# Tuning an antibody against a LuxR-type helix-turn-helix protein

The target is an HTH LuxR-type domain-containing protein from Paracoccaceae, and the sequence shown may be just one domain of it. The binder is an antibody Fv. Every structure and outcome here is a computational prediction, and none comes from an experiment.

Target sequence: MTALPPNAFTAHGSMGLHVMAAMAHFGTSRLSEREAEVAQLILQGHSSKVIARMLGNSPETVKVFRKRIHTKLGLATSAELFSLFLAALCAAPHGSTDDPLIHLN

Starting design: VH: QVQLLESGAVLARPGTSVKISCKASGFPSPDAFIHWVKQRPGQGLEWIGGNYQLKGLTMYDPKFQGRVTITADTSTSTVFMELSSLRSEDTAVYYCARNEDDSFAYWGQGTLVTVSS VL: DIQMTQSPSSLSASVGDRVTITCKASQDIVNSLSWYQQKPEKAPKSLIYYADKLVDGVPSRFSGSGSGTDYTLTISSLQPEDFATYYCLQNFERPPTFGGGTKVEIK

Co-folded model of the target and the binder:
Amino acid sequence: MTALPPNAFTAHGSMGLHVMAAMAHFGTSRLSEREAEVAQLILQGHSSKVIARMLGNSPETVKVFRKRIHTKLGLATSAELFSLFLAALCAAPHGSTDDPLIHLN
Amino acid sequence: QVQLLESGAVLARPGTSVKISCKASGFPSPDAFIHWVKQRPGQGLEWIGGNYQLKGLTMYDPKFQGRVTITADTSTSTVFMELSSLRSEDTAVYYCARNEDDSFAYWGQGTLVTVSS
Amino acid sequence: DIQMTQSPSSLSASVGDRVTITCKASQDIVNSLSWYQQKPEKAPKSLIYYADKLVDGVPSRFSGSGSGTDYTLTISSLQPEDFATYYCLQNFERPPTFGGGTKVEIK
Repeated sequence: MTALPPNAFTAHGSMGLHVMAAMAHFGTSRLSEREAEVAQLILQGHSSKVIARMLGNSPETVKVFRKRIHTKLGLATSAELFSLFLAALCAAPHGSTDDPLIHLN
Repeated sequence: QVQLLESGAVLARPGTSVKISCKASGFPSPDAFIHWVKQRPGQGLEWIGGNYQLKGLTMYDPKFQGRVTITADTSTSTVFMELSSLRSEDTAVYYCARNEDDSFAYWGQGTLVTVSS
Repeated sequence: DIQMTQSPSSLSASVGDRVTITCKASQDIVNSLSWYQQKPEKAPKSLIYYADKLVDGVPSRFSGSGSGTDYTLTISSLQPEDFATYYCLQNFERPPTFGGGTKVEIK
């Protein structure tokens, strides 16, 4: 019997589906397509080097996108990105298929 | 000695499908993005799509969306590209290329697909 | 999509000549540009990555330069094996897009 992973990105019941839907659309209302893609991978805990491999880029290019994400979202740290996601997740209606950021004040 | 080895040339009829393989060997890790690139005879290079096999992430140029399917078999380090509803303009050489952090660093030898009635 | 305008489309040169090939991107690609050499009926071969970094094993007569939207490949002293078609590629935005190619021919 496999223990459930401790992180928030498993699809268990309606909460897991809500998290996955919110993650899939996070940032699409305020970021470019490429920036939103990178932001979503940062939230999943991937390093710039791993993100570059996953997207077929260089780590230097990914670092440019990280900086742009922080600027556009008004963030000083990567921890703030995760906090923003959690706040947006809490504000998003259950079952929505939009960017959870649009539900924040 | 690293290499990407593609499957052999294909002669196909319009309206059918073709599936091309790209097998990686000698690389220290299967952890790479594999691109697919089209080149019509005497023409330039055109990106089709790509795949990161460890996470099953697949991307396509919209021009090919709906006709191309890229899949992978991580146990054999092989990536596949299937192109359906073949037309005469699909006659081309199809390359796979492995992304290293900085470029399309390694290329397959190319697979010629000829579509004729 | 980012358009890559590569020039010239062809050129004739002699062994020993300095050759320059340019690519202009329709928007800033932040040095996410690579250069490839392709000989007839062969796969492309990577020459330069991230605008100006030389791939291991590529002769030092090849160099890349540029930033922003304007990038250049230079061959300082053309050799007989350098007669080929050259392509640039941007991979900053999806889809990655190639320049139209530059055919370098013997004069």

Binder residues are marked HC for the heavy chain or LC for the light chain, and are numbered sequentially along each.

The starting design sits over a short target loop, Gly56 to Ser58, and the helices around it. On one side, HC Phe33, Tyr52, Lys55, Leu57 and Met59 cover the target from Arg53 to Gly56, while HC Asp31 forms a salt bridge with target Arg53. HC Asn99, HC Asp101 and LC Asn91 meet the loop itself. On the other side, LC Val30, Tyr50 and Phe92 lie against the following helix, and LC Arg94 pairs with target Glu37.

Each step alters the parent sequence, meaning the best design so far.

## Step 1: LC Arg94

With glutamine in place of LC Arg94, the design is predicted to bind far more weakly. This arginine, in CDR-L3, lies near the like-charged target Arg34 but makes a salt bridge with target Glu37. The variant has no reliable pose from which to read new contacts. Since glutamine is neutral, a reasonable inference is that the salt bridge is worth more than any relief from repulsion.

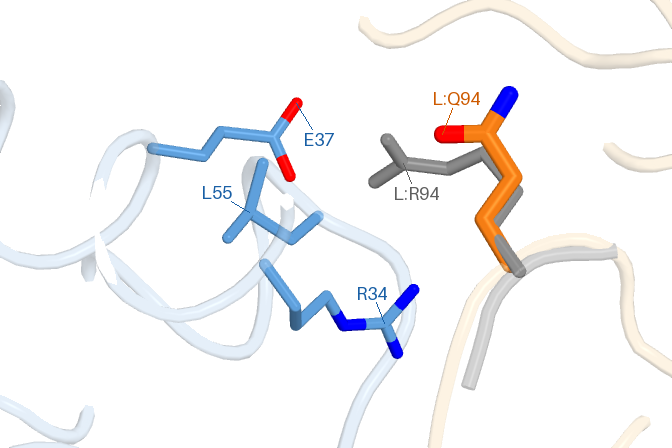
Glutamine (orange) in place of LC Arg94 (gray), laid onto the parent pose beside target Arg34, Glu37 and Leu55 (blue). These views use one predicted model apiece and draw its polar contacts as dashes; only those that persist from model to model count as bonds in the text.

## Step 2: LC Asn91

Serine in place of LC Asn91 is strongly disfavored by the calculation. The asparagine, also in CDR-L3, hydrogen-bonds through its side chain to the backbone of target Gly56, and through its own backbone to target Asn57. The variant cannot be placed with confidence. Serine is polar too, but it may be too short to reach the target loop.

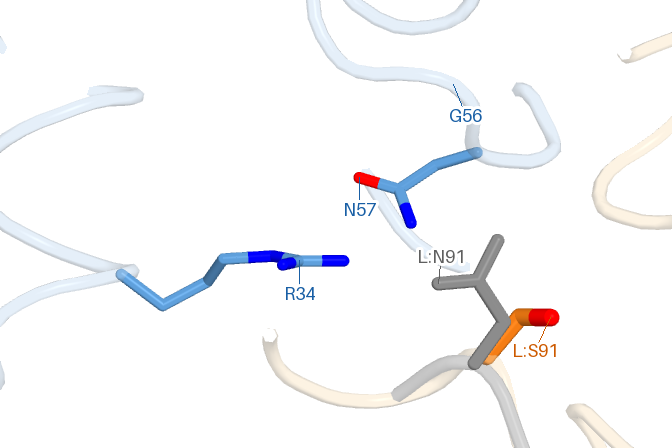
Serine in place of LC Asn91, overlaid on the parent pose with target Arg34, Gly56 and Asn57.

## Step 3: HC Lys55

Valine in place of HC Lys55 leaves predicted binding about the same. The lysine, in CDR-H2, rests against target Met54, whereas valine meets target Pro6. One nonpolar contact seems to stand in for another, and the positive charge appears to add little. The parent sequence stays as it is.

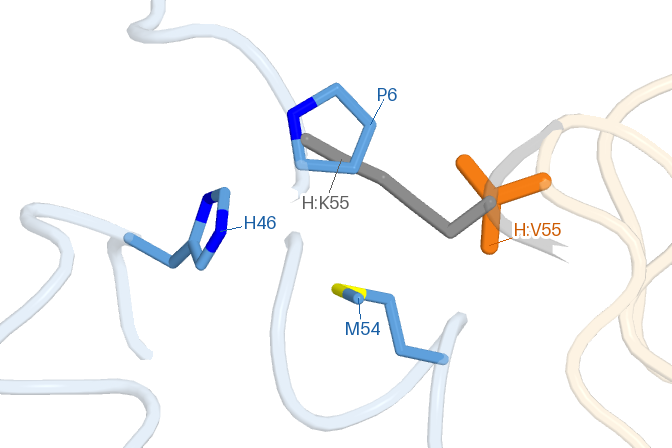
Valine in place of HC Lys55, with target Pro6, His46 and Met54.

## Step 4: LC Ser32

A design with histidine in place of LC Ser32 is predicted to bind much worse. The serine, in CDR-L1, only grazes target Thr61, yet the variant yields no dependable pose. A residue with little contact can still occupy a tight space, and the imidazole ring may not fit there.

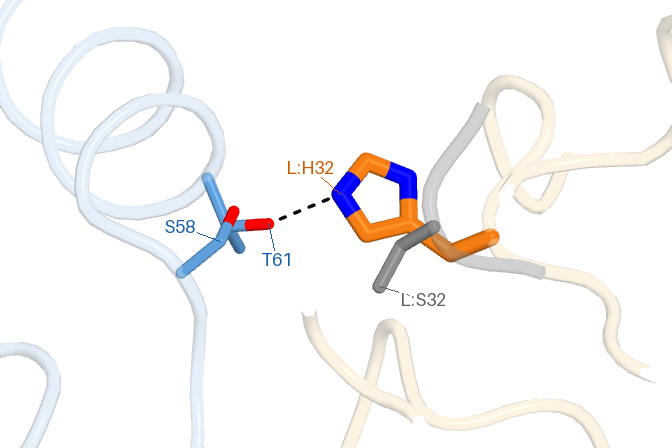
Histidine in place of LC Ser32, with target Ser58 and Thr61.

## Step 5: HC Asp31, Leu57 and Asn99

This step puts glycine in place of HC Asp31, alanine in place of HC Leu57 and serine in place of HC Asn99. The calculation strongly disfavors the combination. In the parent sequence, these residues respectively pair with target Arg53, lean on target Met54 and touch target Gly56. No convincing complex emerges for the variant. All three side chains shrink, which probably strips contact from every heavy-chain CDR, but the cost cannot be assigned to any one replacement.

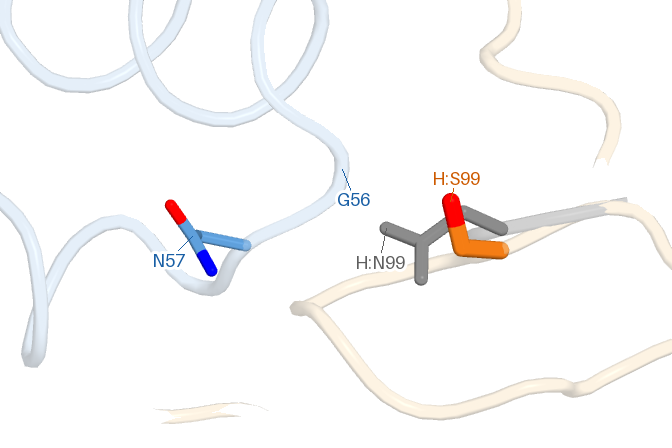
Serine in place of HC Asn99, laid onto the parent pose with target Gly56 and Asn57.

## Step 6: HC Asp31

With arginine in place of HC Asp31, the antibody is predicted to bind far more weakly. The aspartate, in CDR-H1, lies against target Arg53 and complements its charge. The variant's position is uncertain, but a long, positive side chain facing another arginine would plausibly bring both repulsion and crowding.

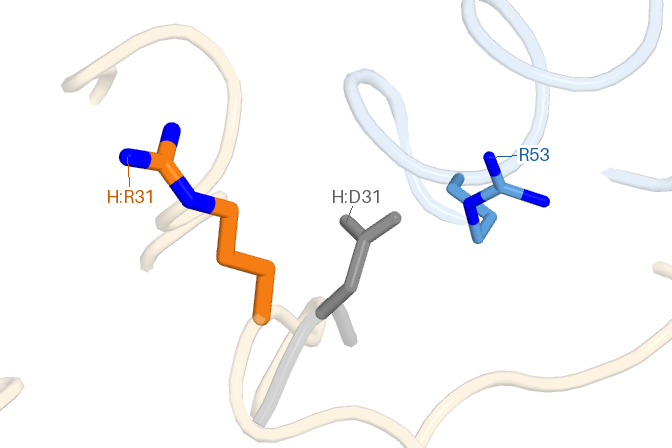
Arginine in place of HC Asp31, overlaid on the parent pose with target Arg53.

## Step 7: HC Leu57

With lysine in place of HC Leu57, the antibody is predicted to bind more tightly. The leucine, in CDR-H2, touches target Met54. Lysine instead lies along target Leu55 and forms a salt bridge with target Glu37. It seems well suited to a spot where nonpolar surface borders an acid, because it offers a hydrocarbon stem with a positive tip. This variant becomes the parent sequence.

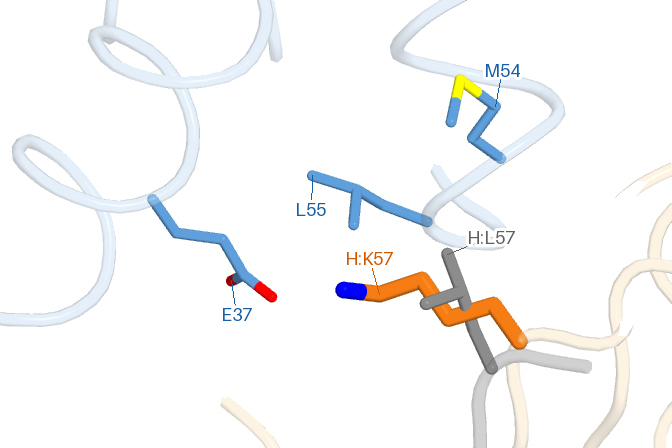
Lysine in place of HC Leu57, with target Glu37, Met54 and Leu55.

## Step 8: HC Lys57

Glutamate in place of HC Lys57 is heavily disfavored by the calculation. It puts a negative charge where lysine pairs with target Glu37 and rests on target Leu55, and no trustworthy pose results. Lysine fares better here than leucine, and glutamate far worse than lysine, which suggests that this position responds to the charge on target Glu37. Lysine stays.

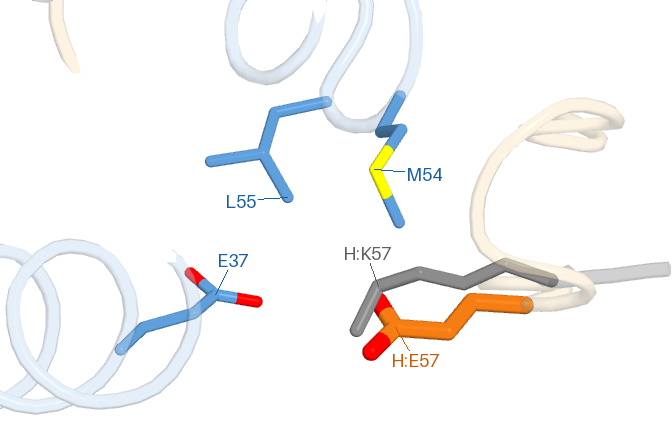
Glutamate in place of HC Lys57, laid onto the parent pose with target Glu37, Met54 and Leu55.

## Step 9: HC Phe33, HC Asp101 and LC Phe92

Glutamate in place of HC Phe33, serine in place of HC Asp101 and methionine in place of LC Phe92 give a design that is predicted to bind worse.

The pose shifts. HC Glu33 pairs with target Arg34, giving up the ring's contacts from target Met54 to Gly56. At HC position 101, the backbone hydrogen bond moves from target Ser58 to Gly56. LC Met92 keeps the backbone bond to target Arg34 and the contact with target Phe65, but loses target Thr61 and Arg68.

Elsewhere, LC Glu93 and Arg94 gain salt bridges with target Arg68 and Glu33, respectively, while HC Asp31 and Tyr52 lose packing. The new charge pairs apparently fail to repay the lost fit, though no single replacement can be blamed. None is kept.

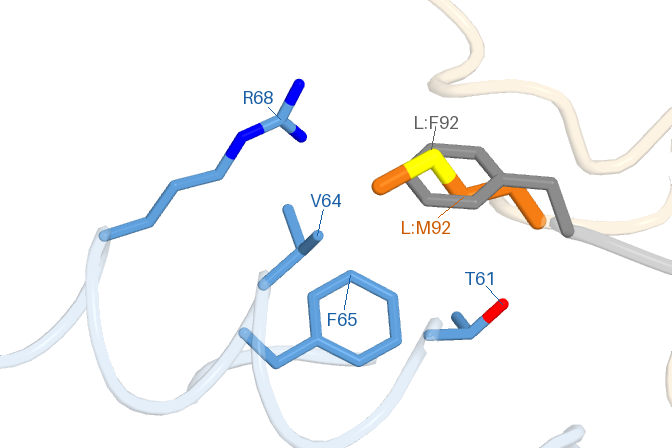
Methionine in place of LC Phe92, with target Thr61, Val64, Phe65 and Arg68.

## Step 10: HC Asp31, Tyr52 and Lys57

Next come tryptophan in place of HC Asp31, leucine in place of HC Tyr52 and tryptophan in place of HC Lys57. The result is predicted to bind much more weakly. These replacements remove the side chains that form salt bridges with target Arg53 and Glu37, along with the tyrosine ring that covers target Arg53 and Met54. Without a reliable pose, lost charge and added bulk are both possible causes, and their effects cannot be separated.

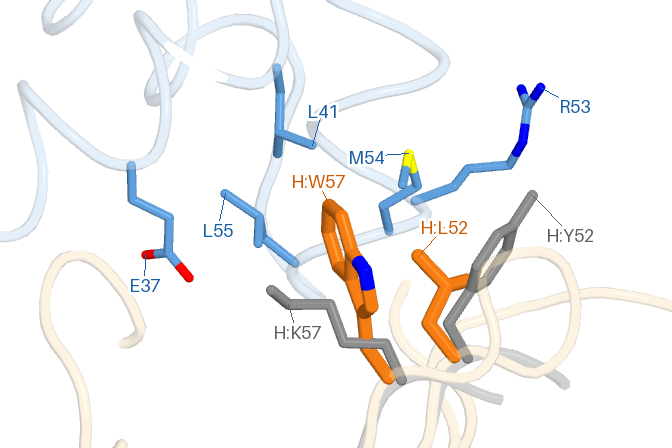
Tryptophan in place of HC Lys57 and leucine in place of HC Tyr52, overlaid on the parent pose with target Glu37, Leu41, Arg53, Met54 and Leu55.

## Step 11: LC Phe92

Tryptophan in place of LC Phe92 makes little difference to predicted binding. It preserves the backbone hydrogen bond to target Arg34 and the contacts with target Thr61, Phe65 and Arg68, and also reaches target Val64. Meanwhile, HC Asp101 loses its backbone bond to target Ser58, so gain and loss may cancel. This helix face seems to accept either aromatic ring, and the parent sequence keeps phenylalanine.

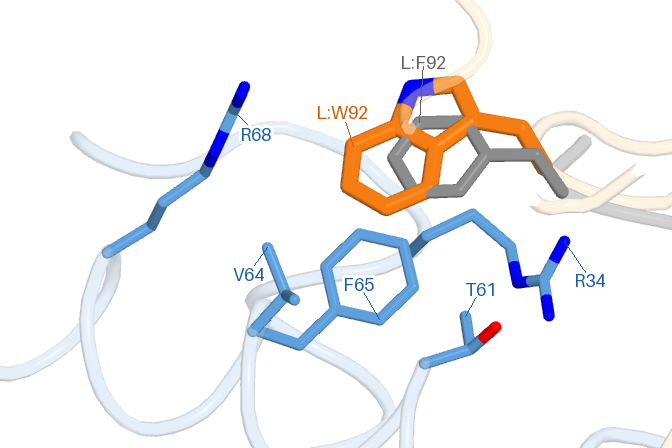
Tryptophan in place of LC Phe92, with target Arg34, Thr61, Val64, Phe65 and Arg68.

## Step 12: LC Ser32

Aspartate in place of LC Ser32 is strongly disfavored by the calculation. In the current parent sequence, the serine hydrogen-bonds to target Thr61, while the variant finds no well-defined placement. Histidine and aspartate differ chemically, but both are larger than serine, so the simplest reading is that a small hydroxyl group suits this space.

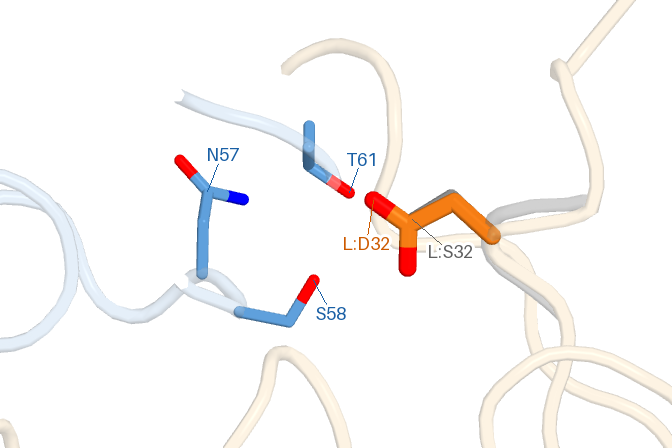
Aspartate in place of LC Ser32, laid onto the parent pose with target Asn57, Ser58 and Thr61.

## Step 13: HC Phe33

A design with leucine in place of HC Phe33 is predicted to bind better. This CDR-H1 position stays against target Leu55 and Gly56 but lets go of target Met54. HC Leu54 now meets target Leu41, and both HC Asn99 and the backbone of HC Asp101 hydrogen-bond to the backbone of target Gly56. In exchange, HC Asp31 and Tyr52 lose their hold on target Arg53, salt bridge included.

A smaller side chain that is still hydrophobic may let CDR-H3 settle closer to the target loop. Leucine is carried forward.

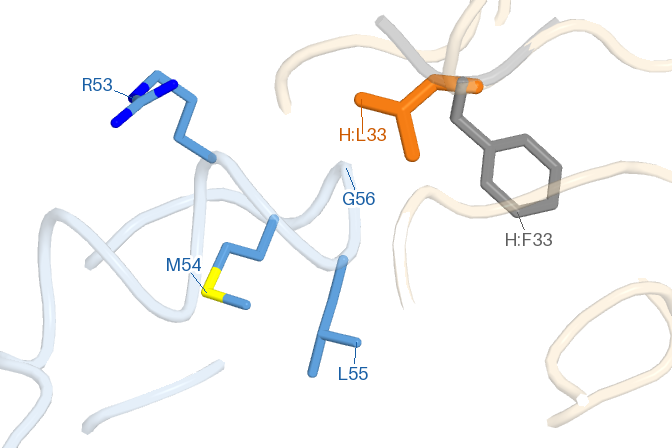
Leucine in place of HC Phe33, with the old binder laid onto the new pose beside target Arg53, Met54, Leu55 and Gly56.

## Step 14: HC Asn99, Ser103 and Ala105

Within CDR-H3, this step puts serine in place of HC Asn99, leucine in place of HC Ser103 and leucine in place of HC Ala105. The variant is predicted to bind far worse. The asparagine touches target Gly56 and hydrogen-bonds to its backbone, while the other two residues make no consistent contact with the target. No credible pose is found. Serine may fall short of the target loop, or the leucines may distort CDR-H3, and this step cannot distinguish the two.

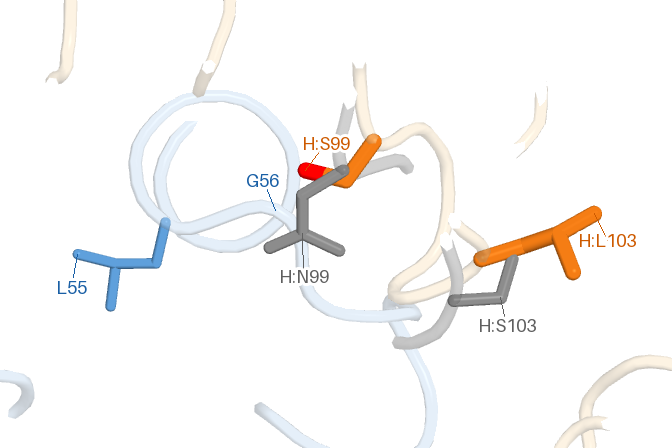
Serine in place of HC Asn99 and leucine in place of HC Ser103, overlaid on the parent pose with target Leu55 and Gly56.

## Step 15: HC Leu33, Lys55 and Asp101

Phenylalanine returns in place of HC Leu33, together with serine in place of HC Lys55 and tyrosine in place of HC Asp101. The combination is favored by the calculation and becomes the parent sequence.

The pose shifts. Where the aspartate makes a backbone hydrogen bond with target Gly56, HC Tyr101 makes one with target Ser58. It also lies across target Ser58, Pro59 and Glu60, and hydrogen-bonds to that glutamate. HC Phe33 covers target Leu55 and Gly56, as leucine does. HC Ser55 just brushes target Met54, replacing a lysine that by now has no lasting contact.

HC Asp31 and Tyr52 regain target Arg53, while HC Leu54 leaves target Leu41 and HC Asn99 and Asp102 lose hydrogen bonds to target Gly56. Tyrosine offers an appealing explanation, since its ring suits proline and it removes a negative charge near an acid, but no variant tests it alone.

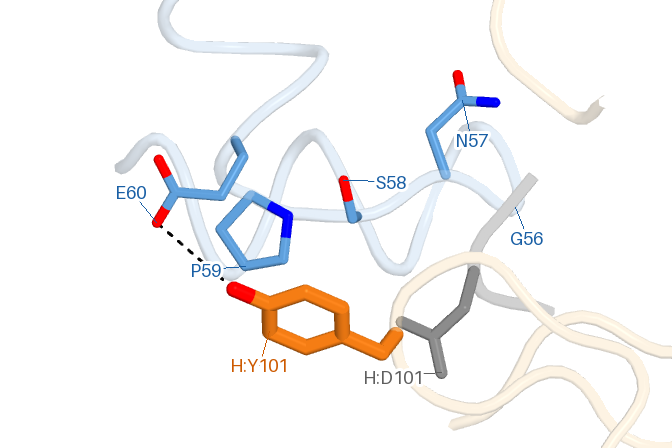
Tyrosine in place of HC Asp101, with target Gly56, Asn57, Ser58, Pro59 and Glu60.

## Step 16: HC Asp102

With glutamate in place of HC Asp102, the design is predicted to bind more weakly. The aspartate only skims target Ser58, and glutamate has no persistent contact at all. Next door, however, HC Tyr101 loses its backbone bond to target Ser58 and its packing against target Ser58 and Glu60. New contacts from HC Asn99, LC Val30 and LC Ser32 apparently do not compensate. One extra methylene may be enough to unsettle CDR-H3, and aspartate stays.

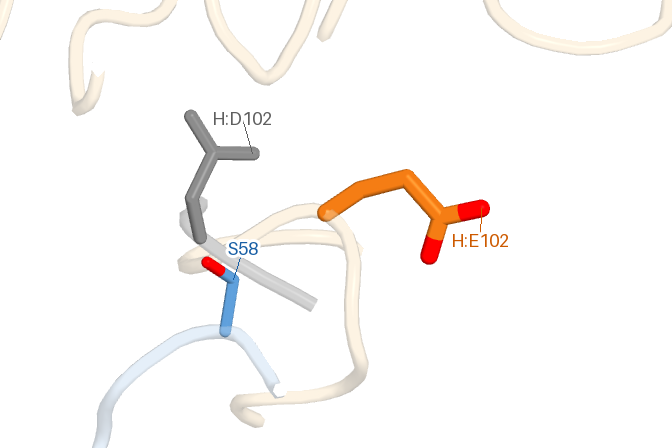
Glutamate in place of HC Asp102, with target Ser58.

## The final design

The best design overall comes from step 15: VH: QVQLLESGAVLARPGTSVKISCKASGFPSPDAFIHWVKQRPGQGLEWIGGNYQLSGKTMYDPKFQGRVTITADTSTSTVFMELSSLRSEDTAVYYCARNEYDSFAYWGQGTLVTVSS VL: DIQMTQSPSSLSASVGDRVTITCKASQDIVNSLSWYQQKPEKAPKSLIYYADKLVDGVPSRFSGSGSGTDYTLTISSLQPEDFATYYCLQNFERPPTFGGGTKVEIK

Relative to the start, it has serine in place of HC Lys55, lysine in place of HC Leu57 and tyrosine in place of HC Asp101. It is predicted to bind far better than the starting design, although confidence in its modelled interface is only moderate.

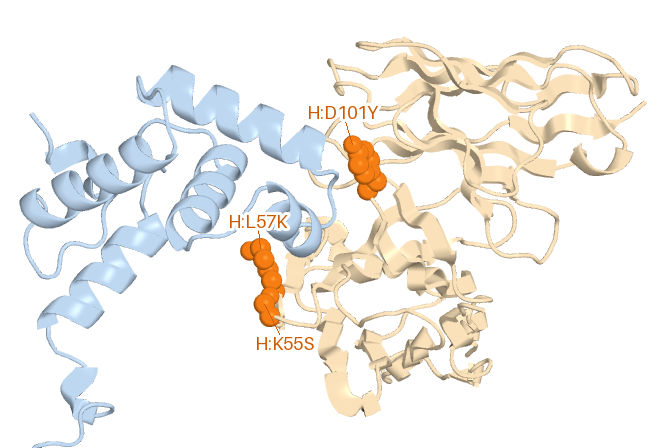
The final complex, with the target in pale blue, the binder in pale orange and the side chains that differ from the start as orange spheres.

## What this target wants from a binder

The predictions favor positive side chains near target Glu37, supplied by HC Lys57 and LC Arg94. Opposite target Arg53 they favor aspartate over arginine at HC position 31, although one improved design does without that salt bridge.

Around the target loop and Thr61, they favor closely fitted polar residues, especially LC Asn91 and the small LC Ser32. HC Asn99 may belong with them, but it is only ever changed alongside other residues.

For packing, they favor phenylalanine or leucine at HC position 33, over target Leu55 and Gly56, and either phenylalanine or tryptophan at LC position 92, against the helix bearing target Phe65. The best combination also keeps HC Tyr52 on target Arg53 and Met54 and lays HC Tyr101 across target Ser58 to Glu60. HC position 55 appears tolerant.

The calculations disfavor an acid at HC position 57, loss of the charge on LC Arg94, a shorter side chain at LC position 91, larger ones at LC position 32, and even a modest lengthening of HC Asp102.